User: What chemical problem does this site on the Coat F domain-containing protein from Bacillaceae pose for an antibody Fv?

Target: MMALNNQMKELLDMATLTYLMAKRYEYVDPQKHMYYYQLHFQYVMQLEQQYMMMGGIGSPDQYNQYPIY

Starting Fv: VH: QVQLQQSGPRLVRPSQTLSLTCAISGDSITADGYFWSWIRQSPSRGLEWLGRTYYIIKPINKYAVSVESRITVNPDTSRNQFTLQLNSVTPEDTALYYCARMPIPNVSENKEEYWGQGTLVTVSS VL: QSALTQPASVSGSPGQSITISCTGTSSDGFNPNYIHWYQQHPDKAPKVLLYEATKRASGVSSRFSGSKSGNTASLTISGLQAEDQADYHCQSSGVGTPSVFGGGTKLTVL

Backbone model:
């Protein structure tokens, strides 16, 4: 099982938080819905990018992080 | 203007539950982009972040590891307030307790923090 | 849980510059971009000076500046004044991990 560092935990929780904020405004306020969903997508992309840079392969919800040094 | 007004008992006996309330005016506890936090300060440990809540569909909470087994932070959307409950207190929980509104990184456009007036709670028999 | 190390005290004379360090003591991915700095005068709540290591809060003098390198964030106060005598705290403030304050630094203006 792969261990998460604090940086990846932060990105995952931000992705989760922004997803829930987007869902709060789905069918209620399209501009806020899109705003939070774009933030959510940015955090998901950062997780995936960081995972791939560390040699991992997978979805945005996977963890694989080693200390940078 | 946003204001946070604290209330609650100032003396609590050991092993009892410490309960404090933070009433919010000038903003809503359901406002986007802010954590509603509890912090305490003592001479021996300085400033100590205890936990926070954020309300979306339900409360989403995070707590300091040192107190996570004893702490609950409860938002009350109908009264526009949030509470701190700390179970099984000891004299080491004696501190000046603050509530605060803190911006969520990258979400809030307003970076201002608002702090309550502070409540000195003494845990003593 | 990560800890933040600050010097217990620093001192300086009026007009001098002083620097207060805040160093992560954990090997678990310290990020200085989440460091905030607070000033606290006696009997008052802390007031945010800098957020995200280098950004000044509204109304804060340009004499207060921040920097970051590696596992350390630093607060620099230039042109030291008597009213700068206070406690200074750093905080790591994120979403995914519990927030934590440093131990605090008492600044004495000589």
């Amino acid at each position: 099982m792969m261990a998460l560092n604090n940086q990846m935990k932060e990105l995952l929780d931000m992705a989760t938080l922004t997803y829930l904020m987007a869902k709060r405004y789905e069918y209620v306020d399209p501009q806020k819905h899109m705003y939070y969903y774009q933030l959510h997508f940015q955090y998901v992309m950062q997780l995936e990018q960081q995972y791939m840079m560390m040699g991992g392969i997978g979805s945005p919800d996977q963890y694989n992080q080693y200390p940078i040094y | 203007q946003v204001q946070l007004q604290q209330s609650g008992p100032r003396l609590v006996r050991p092993s009892q539950t410490l309960s404090l309330t933070c009433a919010i005016s000038g903003d809503s506890i359901t406002a986007d982009g802010y954590f509603w936090s509890w912090i305490r300060q003592s001479p021996s440990r300085g400033l100590e972040w205890l936990g926070r809540t954020y309300y979306i569909i339900k409360p989403i909470n995070k707590y300091a590891v040192s107190v996570e087994s004893r702490i609950t932070v409860n938002p009350d959307t109908s009264r526009n307030q949030f509470t701190l409950q700390l179970n099984s207190v000891t004299p080491e929980d004696t501190a000046l307790y603050y509530c605060a509104r803190m911006p969520i990184p990258n979400v809030s456009e307003n970076k201002e923090e608002y702090w309550g007036q502070g409540t000195l709670v003494t845990v003593s028999s | 849980q990560s800890a933040l190390t600050q010097p217990a005290s620093v001192s300086g004379s009026p007009g001098q510059s002083i620097t207060i360090s805040c160093t992560g003591t954990s090997s678990d991915g310290f990020n200085p971009n989440y460091i905030h700095w607070y000033q606290q005068h006696p009997d008052k709540a802390p007031k945010v000076l800098l957020y995200e290591a280098t950004k000044r809060a509204s109304g804060v003098s340009s004499r207060f500046s921040g920097s970051k390198s590696g596992n350390t964030a630093s607060l620099t106060i230039s042109g030291l004044q008597a009213e700068d005598q206070a406690d200074y705290h750093c905080q790591s403030s994120g979403v995914g991990t519990p927030s934590v304050f440093g131990g605090g630094t008492k600044l004495t203006v000589l």

Advisor: The site is helical and mixes leucines, methionines and tyrosines with charged side chains, so a binder must cover greasy surface without stranding the charges beside it. Every structure and outcome here is a model's prediction, not a measurement. H: and L: mark the binder's heavy and light chains, each numbered sequentially, and target residues have no prefix. Each variant is compared with its parent, the best design so far.

User: Do H:Asp32 to Glu and H:Tyr54 to Phe reduce the binder's hold on the target?

Advisor: Yes, the predicted hold is reduced. One mutation lengthens an acid in CDR-H1, and the other removes a hydroxyl in CDR-H2. Neither design is placed reliably on the target, so contacts cannot explain the loss.

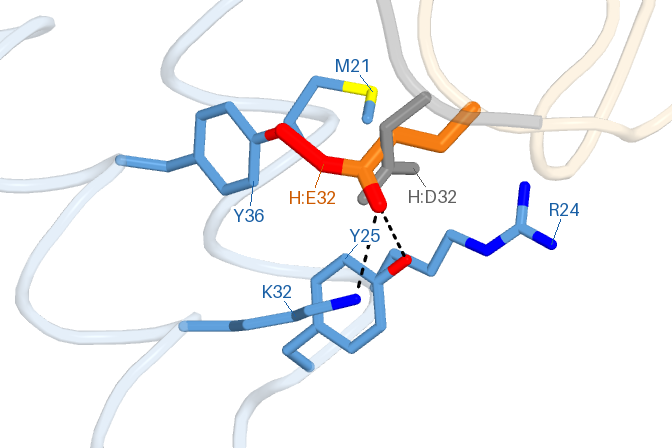
H:Asp32 to Glu near Tyr25, Lys32 and Tyr36, with the old side chain gray, the new one orange and target residues blue. Only one of the repeated predictions is pictured each time, with dashes for its possible hydrogen bonds; the text goes by what most predictions agree on, which may be fewer bonds.

User: Briefly, how does H:Tyr54 to Phe alone change binding?

Advisor: It leaves predicted binding about as is, and the parent stays. The placement remains uncertain, but this points to H:Glu32 as the likely cost in the previous pair.

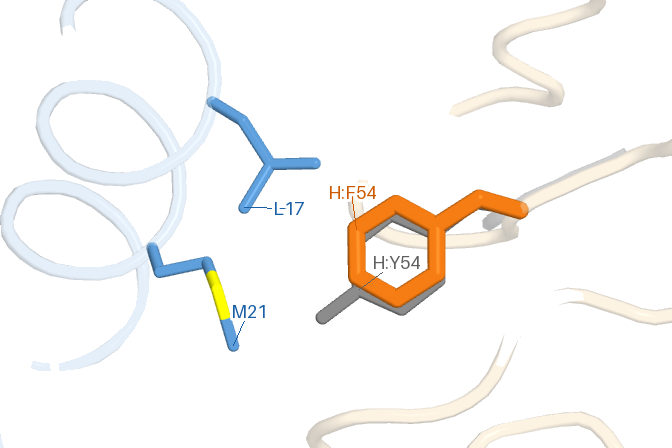
H:Tyr54 to Phe beside Leu17 and Met21.

User: How would H:Thr30 to Glu with L:Tyr34 to Asn change engagement?

Advisor: Modelled engagement is essentially unchanged. CDR-H1 gains a charge and CDR-L1 trades a ring for a small amide, without a dependable binding geometry emerging.

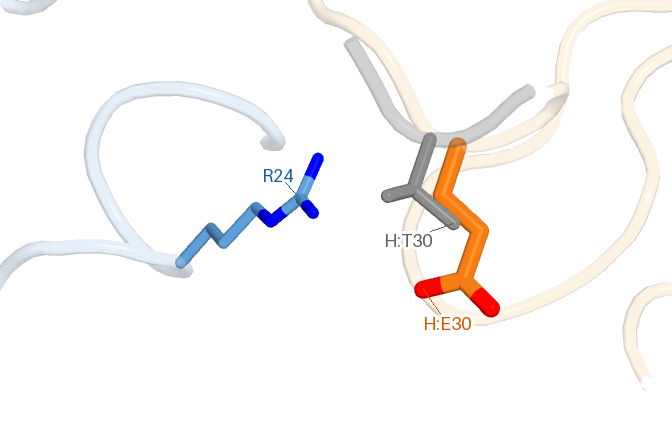
H:Thr30 to Glu near Arg24.

User: Do H:Thr30 to Asp and H:Pro105 to Ile loosen the hold?

Advisor: No, the computed hold is about the same. A shorter acid in CDR-H1 and the loss of proline's constraint in CDR-H3 leave the docking unresolved.

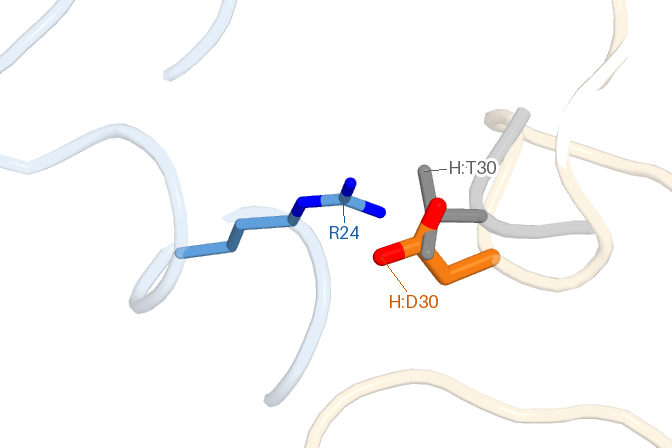
H:Thr30 to Asp near Arg24.

User: What does H:Lys58 to Arg do to binding?

Advisor: Predicted binding stays much as it is. This CDR-H2 mutation keeps the positive charge, and there are still no trustworthy contacts to compare.

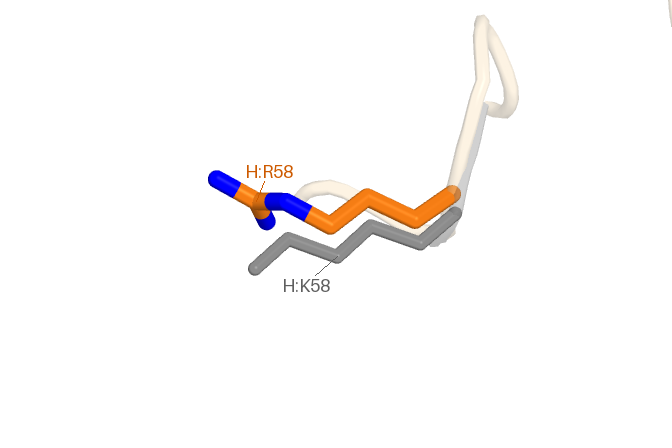
H:Lys58 to Arg, with no target residue close enough to draw.

User: How would H:Ala31 to Ile, H:Tyr54 to Phe, H:Ile57 to Leu and H:Lys58 to Arg together change engagement?

Advisor: They strengthen predicted engagement, and all four enter the new parent. The Fv now has a defined position, with H:Phe54 against Leu17 and Met21, a natural hydrophobic match, and H:Leu57 along Arg24. H:Ile31 and H:Arg58 make no consistent contact. The mutations at H:54 and H:58 are each neutral alone, so the gain presumably needs one of the others or the combination.

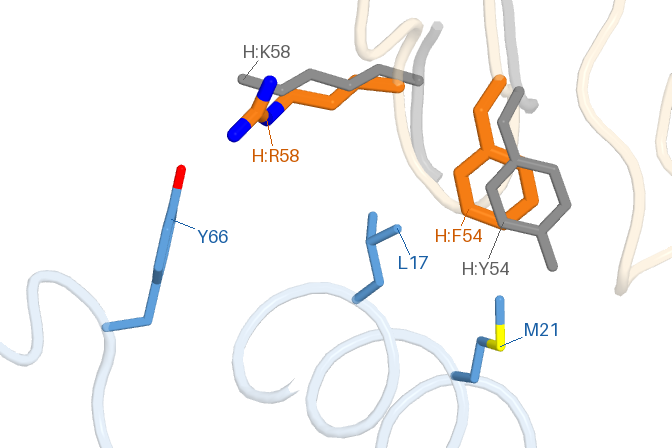
H:Tyr54 to Phe and H:Lys58 to Arg, with Leu17, Met21 and Tyr66.

User: Do H:Asp32 to Phe, H:Pro105 to Phe, L:Tyr34 to Arg and L:Gly96 to Val reduce the hold?

Advisor: Yes, the predicted hold drops sharply. In the parent, H:Asp32 hydrogen-bonds to Tyr25 and Tyr36 and forms a salt bridge with Lys32, while H:Pro105 grazes Met14 and Tyr43. L:Tyr34 rests on Glu10, which also bonds to the backbone of L:Gly96 in CDR-L3. Phenylalanine cannot replace the acid's bonds, but the variant has no reliable placement and blame cannot be divided.

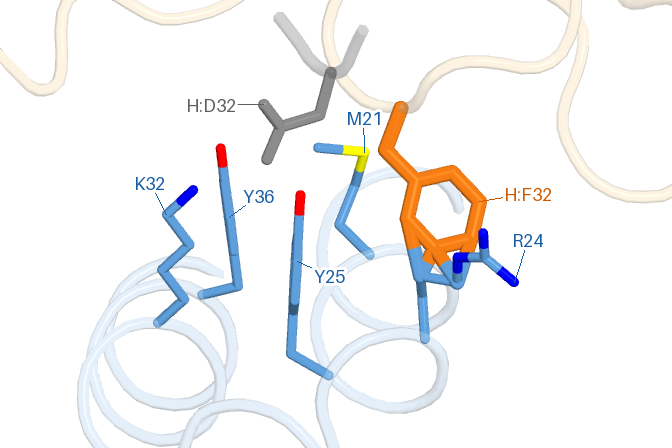
H:Asp32 to Phe near Tyr25, Lys32 and Tyr36.

User: How does H:Phe54 to Trp change binding?

Advisor: It severely erodes predicted binding. The phenyl ring fits against Leu17 and Met21, whereas tryptophan leaves the docking uncertain, probably because its double ring is too large there.

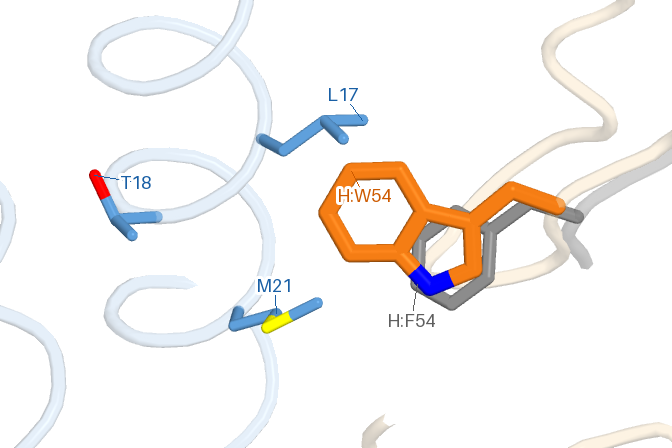
H:Phe54 to Trp, laid onto the parent's pose beside Leu17, Thr18 and Met21.

User: How would H:Phe35 to Trp affect engagement?

Advisor: It weakens modelled engagement. This CDR-H1 ring also lies against Leu17, and enlarging it costs the defined placement, which suggests limited room around that leucine.

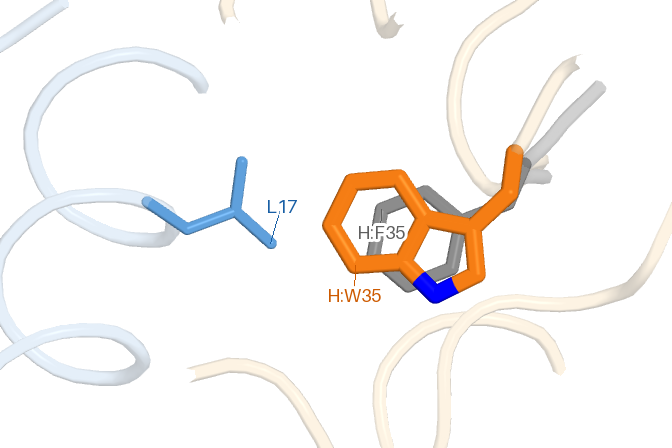
H:Phe35 to Trp beside Leu17.

User: Is the hold reduced by H:Asp32 to Ser, H:Asn106 to Arg, H:Val107 to Trp and L:Val95 to Leu?

Advisor: Yes, the computed hold is greatly reduced. In the parent's CDR-H3, H:Asn106 hydrogen-bonds to Tyr43 and H:Val107 nestles against Met21 and Tyr36, while L:Val95 covers Asp13, Met14 and Leu17. All three grow, and H:32 loses the charge that pairs with Lys32. Crowding is plausible, but no dependable structure confirms it.

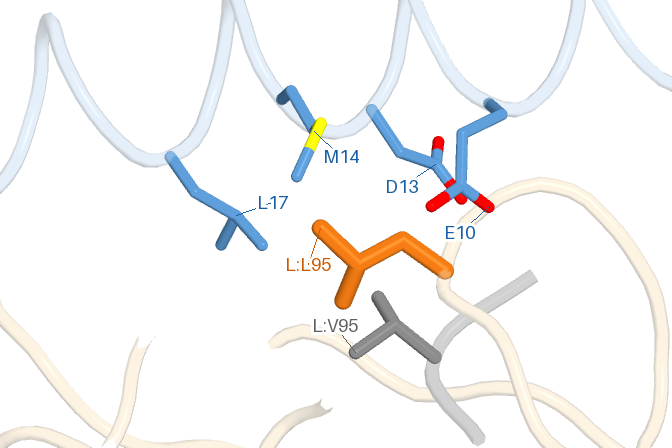
L:Val95 to Leu among Glu10, Asp13, Met14 and Leu17.

User: How does L:Gly96 to Lys change binding?

Advisor: It erodes predicted binding. Glycine's backbone bonds to Glu10, and although lysine might seem to suit that acid, the docking becomes uncertain. The loop may need glycine's small size or flexibility.

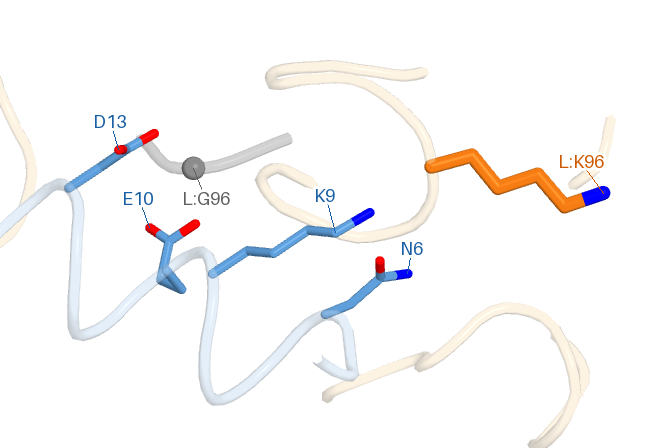
L:Gly96 to Lys, laid onto the parent's pose near Lys9, Glu10 and Asp13.

User: How would H:Asp32 to Gly with H:Glu109 to Leu change engagement?

Advisor: The pair strengthens predicted engagement and is carried forward. H:Gly32 gives up the bonds to Tyr25, Lys32 and Tyr36 and only brushes Met21. In CDR-H3, H:Leu109 lies against Lys32, where glutamate has no lasting contact. H:Ile104 reaches Leu17 as H:Ile60 and L:Val95 leave it, and the CDR-H3 backbone gains bonds to Tyr35 and Tyr36. Better seating of that loop may outweigh the lost salt bridge, though neither mutation is tested alone.

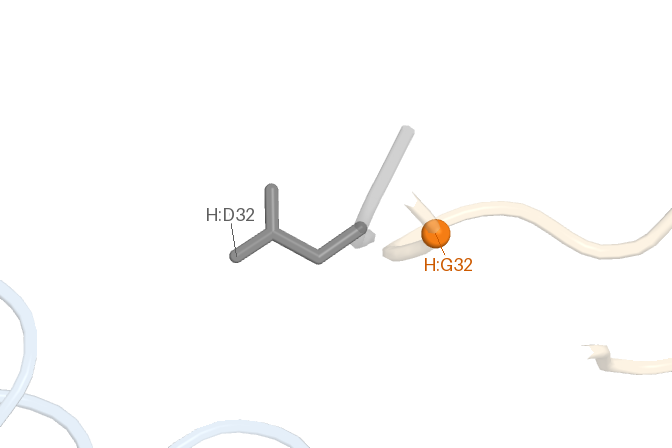
H:Asp32 to Gly, with the old binder laid onto the new pose and no target residue close enough to draw.

User: Does L:Gly94 to Pro loosen the hold?

Advisor: No, the predicted hold becomes much firmer, making this the parent. Either CDR-L3 residue only skims Glu10, so direct contact does not explain it. Elsewhere, the H:Ile31 backbone bonds to Tyr25, H:Leu57 reaches Lys23 and H:Ile60 meets Leu20, while hydrogen bonds from H:Asn106 to Tyr35 and L:Tyr34 to Glu10 disappear. Proline may stiffen the loop and adjust how the whole Fv sits.

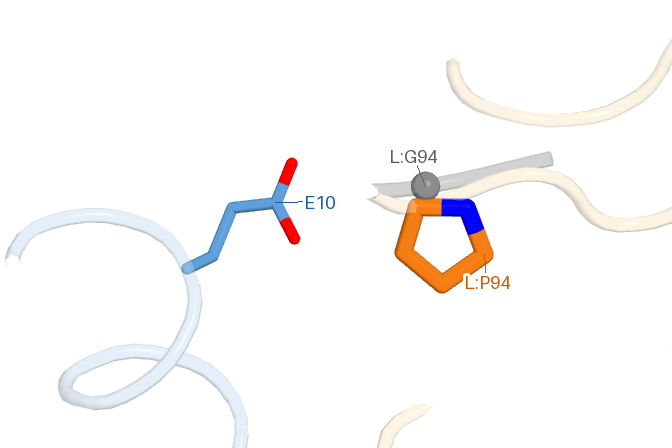
L:Gly94 to Pro near Glu10.

User: What do H:Gly32 to Lys and H:Leu109 to Ile do to binding?

Advisor: They badly erode computed binding. The parent's H:Gly32 hardly reaches Met21, while H:Leu109 fits among Met21, Lys32 and Tyr36. The variant has no settled position, and either the long, charged lysine or isoleucine's different branching could be responsible.

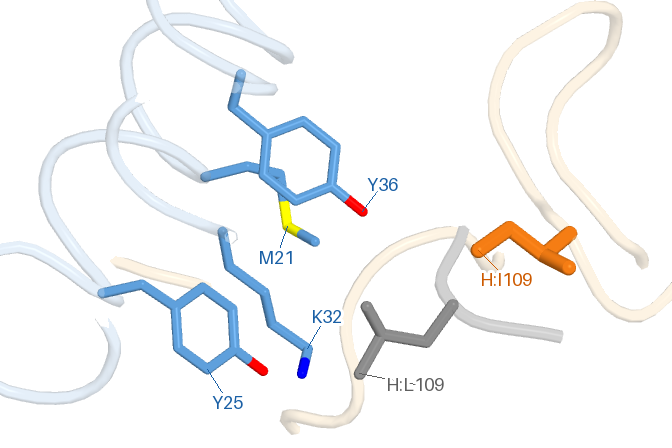
H:Leu109 to Ile, laid onto the parent's pose among Met21, Tyr25, Lys32 and Tyr36.

User: How would H:Phe54 to Trp, H:Leu57 to Tyr, H:Arg58 to Ser and L:Gly96 to Tyr change engagement?

Advisor: They greatly weaken predicted engagement, and the docking turns unreliable. The parent's three CDR-H2 residues together cover Leu17, Leu20, Lys23 and Arg24, and L:Gly96 bonds to Glu10. Tryptophan at H:54 is damaging alone in an earlier parent, so it probably contributes.

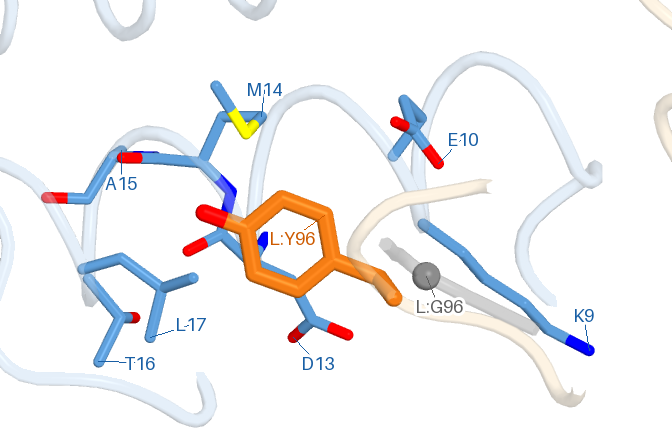
L:Gly96 to Tyr, laid onto the parent's pose near Lys9, Glu10, Asp13 and Met14.

User: Do H:Phe35 to His, H:Leu57 to Ile, H:Leu109 to Lys and L:Tyr34 to Phe reduce the hold?

Advisor: Yes, the expected hold is far weaker. More polar side chains replace the hydrophobic partners of Leu17 and Met21, and H:Lys109 could repel Lys32. The other mutations alter the branching beside Leu20 and remove a hydroxyl near Glu10. Without a credible structure, these effects cannot be separated.

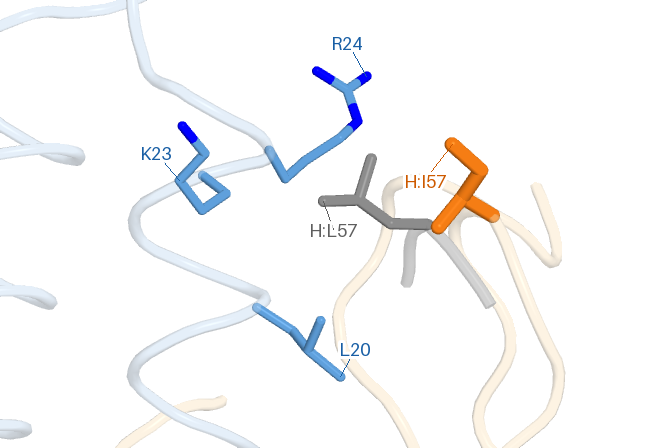
H:Leu57 to Ile, laid onto the parent's pose beside Leu20, Lys23 and Arg24.

User: Briefly, how does L:Gly96 to His change binding?

Advisor: It sharply erodes predicted binding. Histidine keeps the backbone bond to Glu10, adds a hydrogen bond to Asp13 and leans on both acids and Lys9. H:Asn106 gains contacts too, but H:Leu57 and H:Ile60 leave Leu20, and H:Ile31 loses Tyr25. A side chain here seems to shift the Fv at the expense of CDR-H1 and CDR-H2.

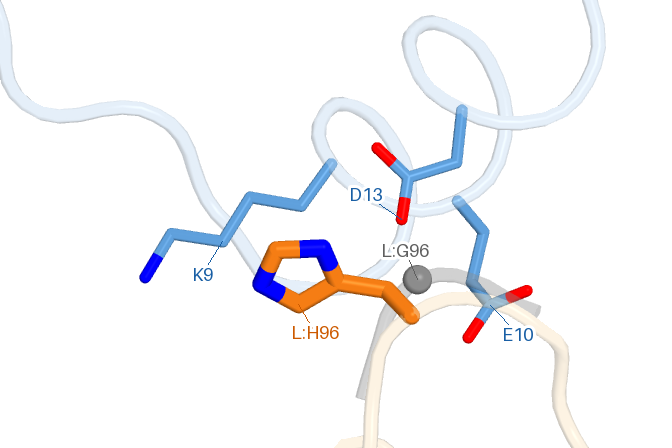
L:Gly96 to His beside Lys9, Glu10 and Asp13.

User: How would H:Asn106 to Gly with L:Pro94 to Gly change engagement?

Advisor: Modelled engagement is much weaker. H:106 still bonds to Tyr43, now through its backbone, and L:94 still skims Glu10. New contacts form with Met14, Thr18 and Tyr35, but H:Phe35 leaves Leu17 and H:Leu57 leaves Leu20 and Lys23. Undoing the favorable proline probably contributes, while the asparagine's share is unknown.

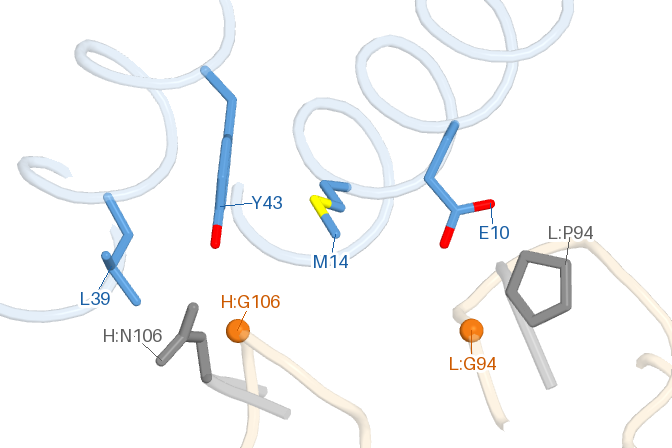
H:Asn106 to Gly and L:Pro94 to Gly, with Glu10, Met14, Leu39 and Tyr43.

User: Which design is best overall?

Advisor: It combines H:Ala31 to Ile, H:Asp32 to Gly, H:Tyr54 to Phe, H:Ile57 to Leu, H:Lys58 to Arg, H:Glu109 to Leu and L:Gly94 to Pro. It is predicted to bind far better than the start, through a confidently modelled interface.

Final Fv: VH: QVQLQQSGPRLVRPSQTLSLTCAISGDSITIGGYFWSWIRQSPSRGLEWLGRTFYILRPINKYAVSVESRITVNPDTSRNQFTLQLNSVTPEDTALYYCARMPIPNVSLNKEEYWGQGTLVTVSS VL: QSALTQPASVSGSPGQSITISCTGTSSDGFNPNYIHWYQQHPDKAPKVLLYEATKRASGVSSRFSGSKSGNTASLTISGLQAEDQADYHCQSSPVGTPSVFGGGTKLTVL

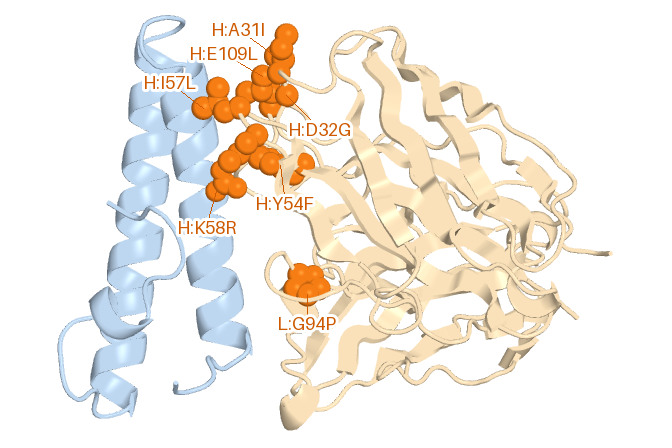
The final complex, with the target pale blue, the binder pale orange and side chains that differ from the start as orange spheres.

User: What does this target want from a binder?

Advisor: The predictions favor closely fitted hydrophobic side chains over Met14, Leu17, Leu20 and Met21. H:Phe35, H:Phe54 and H:Ile104 surround Leu17, while H:Ile56, H:Leu57 and H:Ile60 cover Leu20 alongside H:Arg58. H:Val107 spans Met14, Leu17 and Met21, and H:Leu109 extends the cover to Lys32 and Tyr36.

Around that core they favor polar partners: framework H:Lys62 for Asp13, H:Asn106 for Tyr43, and backbone bonds from H:Ile31 to Tyr25 and from L:Val95 and L:Gly96 to Glu10, with proline at L:94.

They disfavor tryptophan at H:35 or H:54 and every tested replacement of L:Gly96. Larger residues at H:32 also look unfavorable, though that evidence comes only from combinations. Extra local contacts appear to be a poor trade when the cover over Leu17 or Leu20 is lost.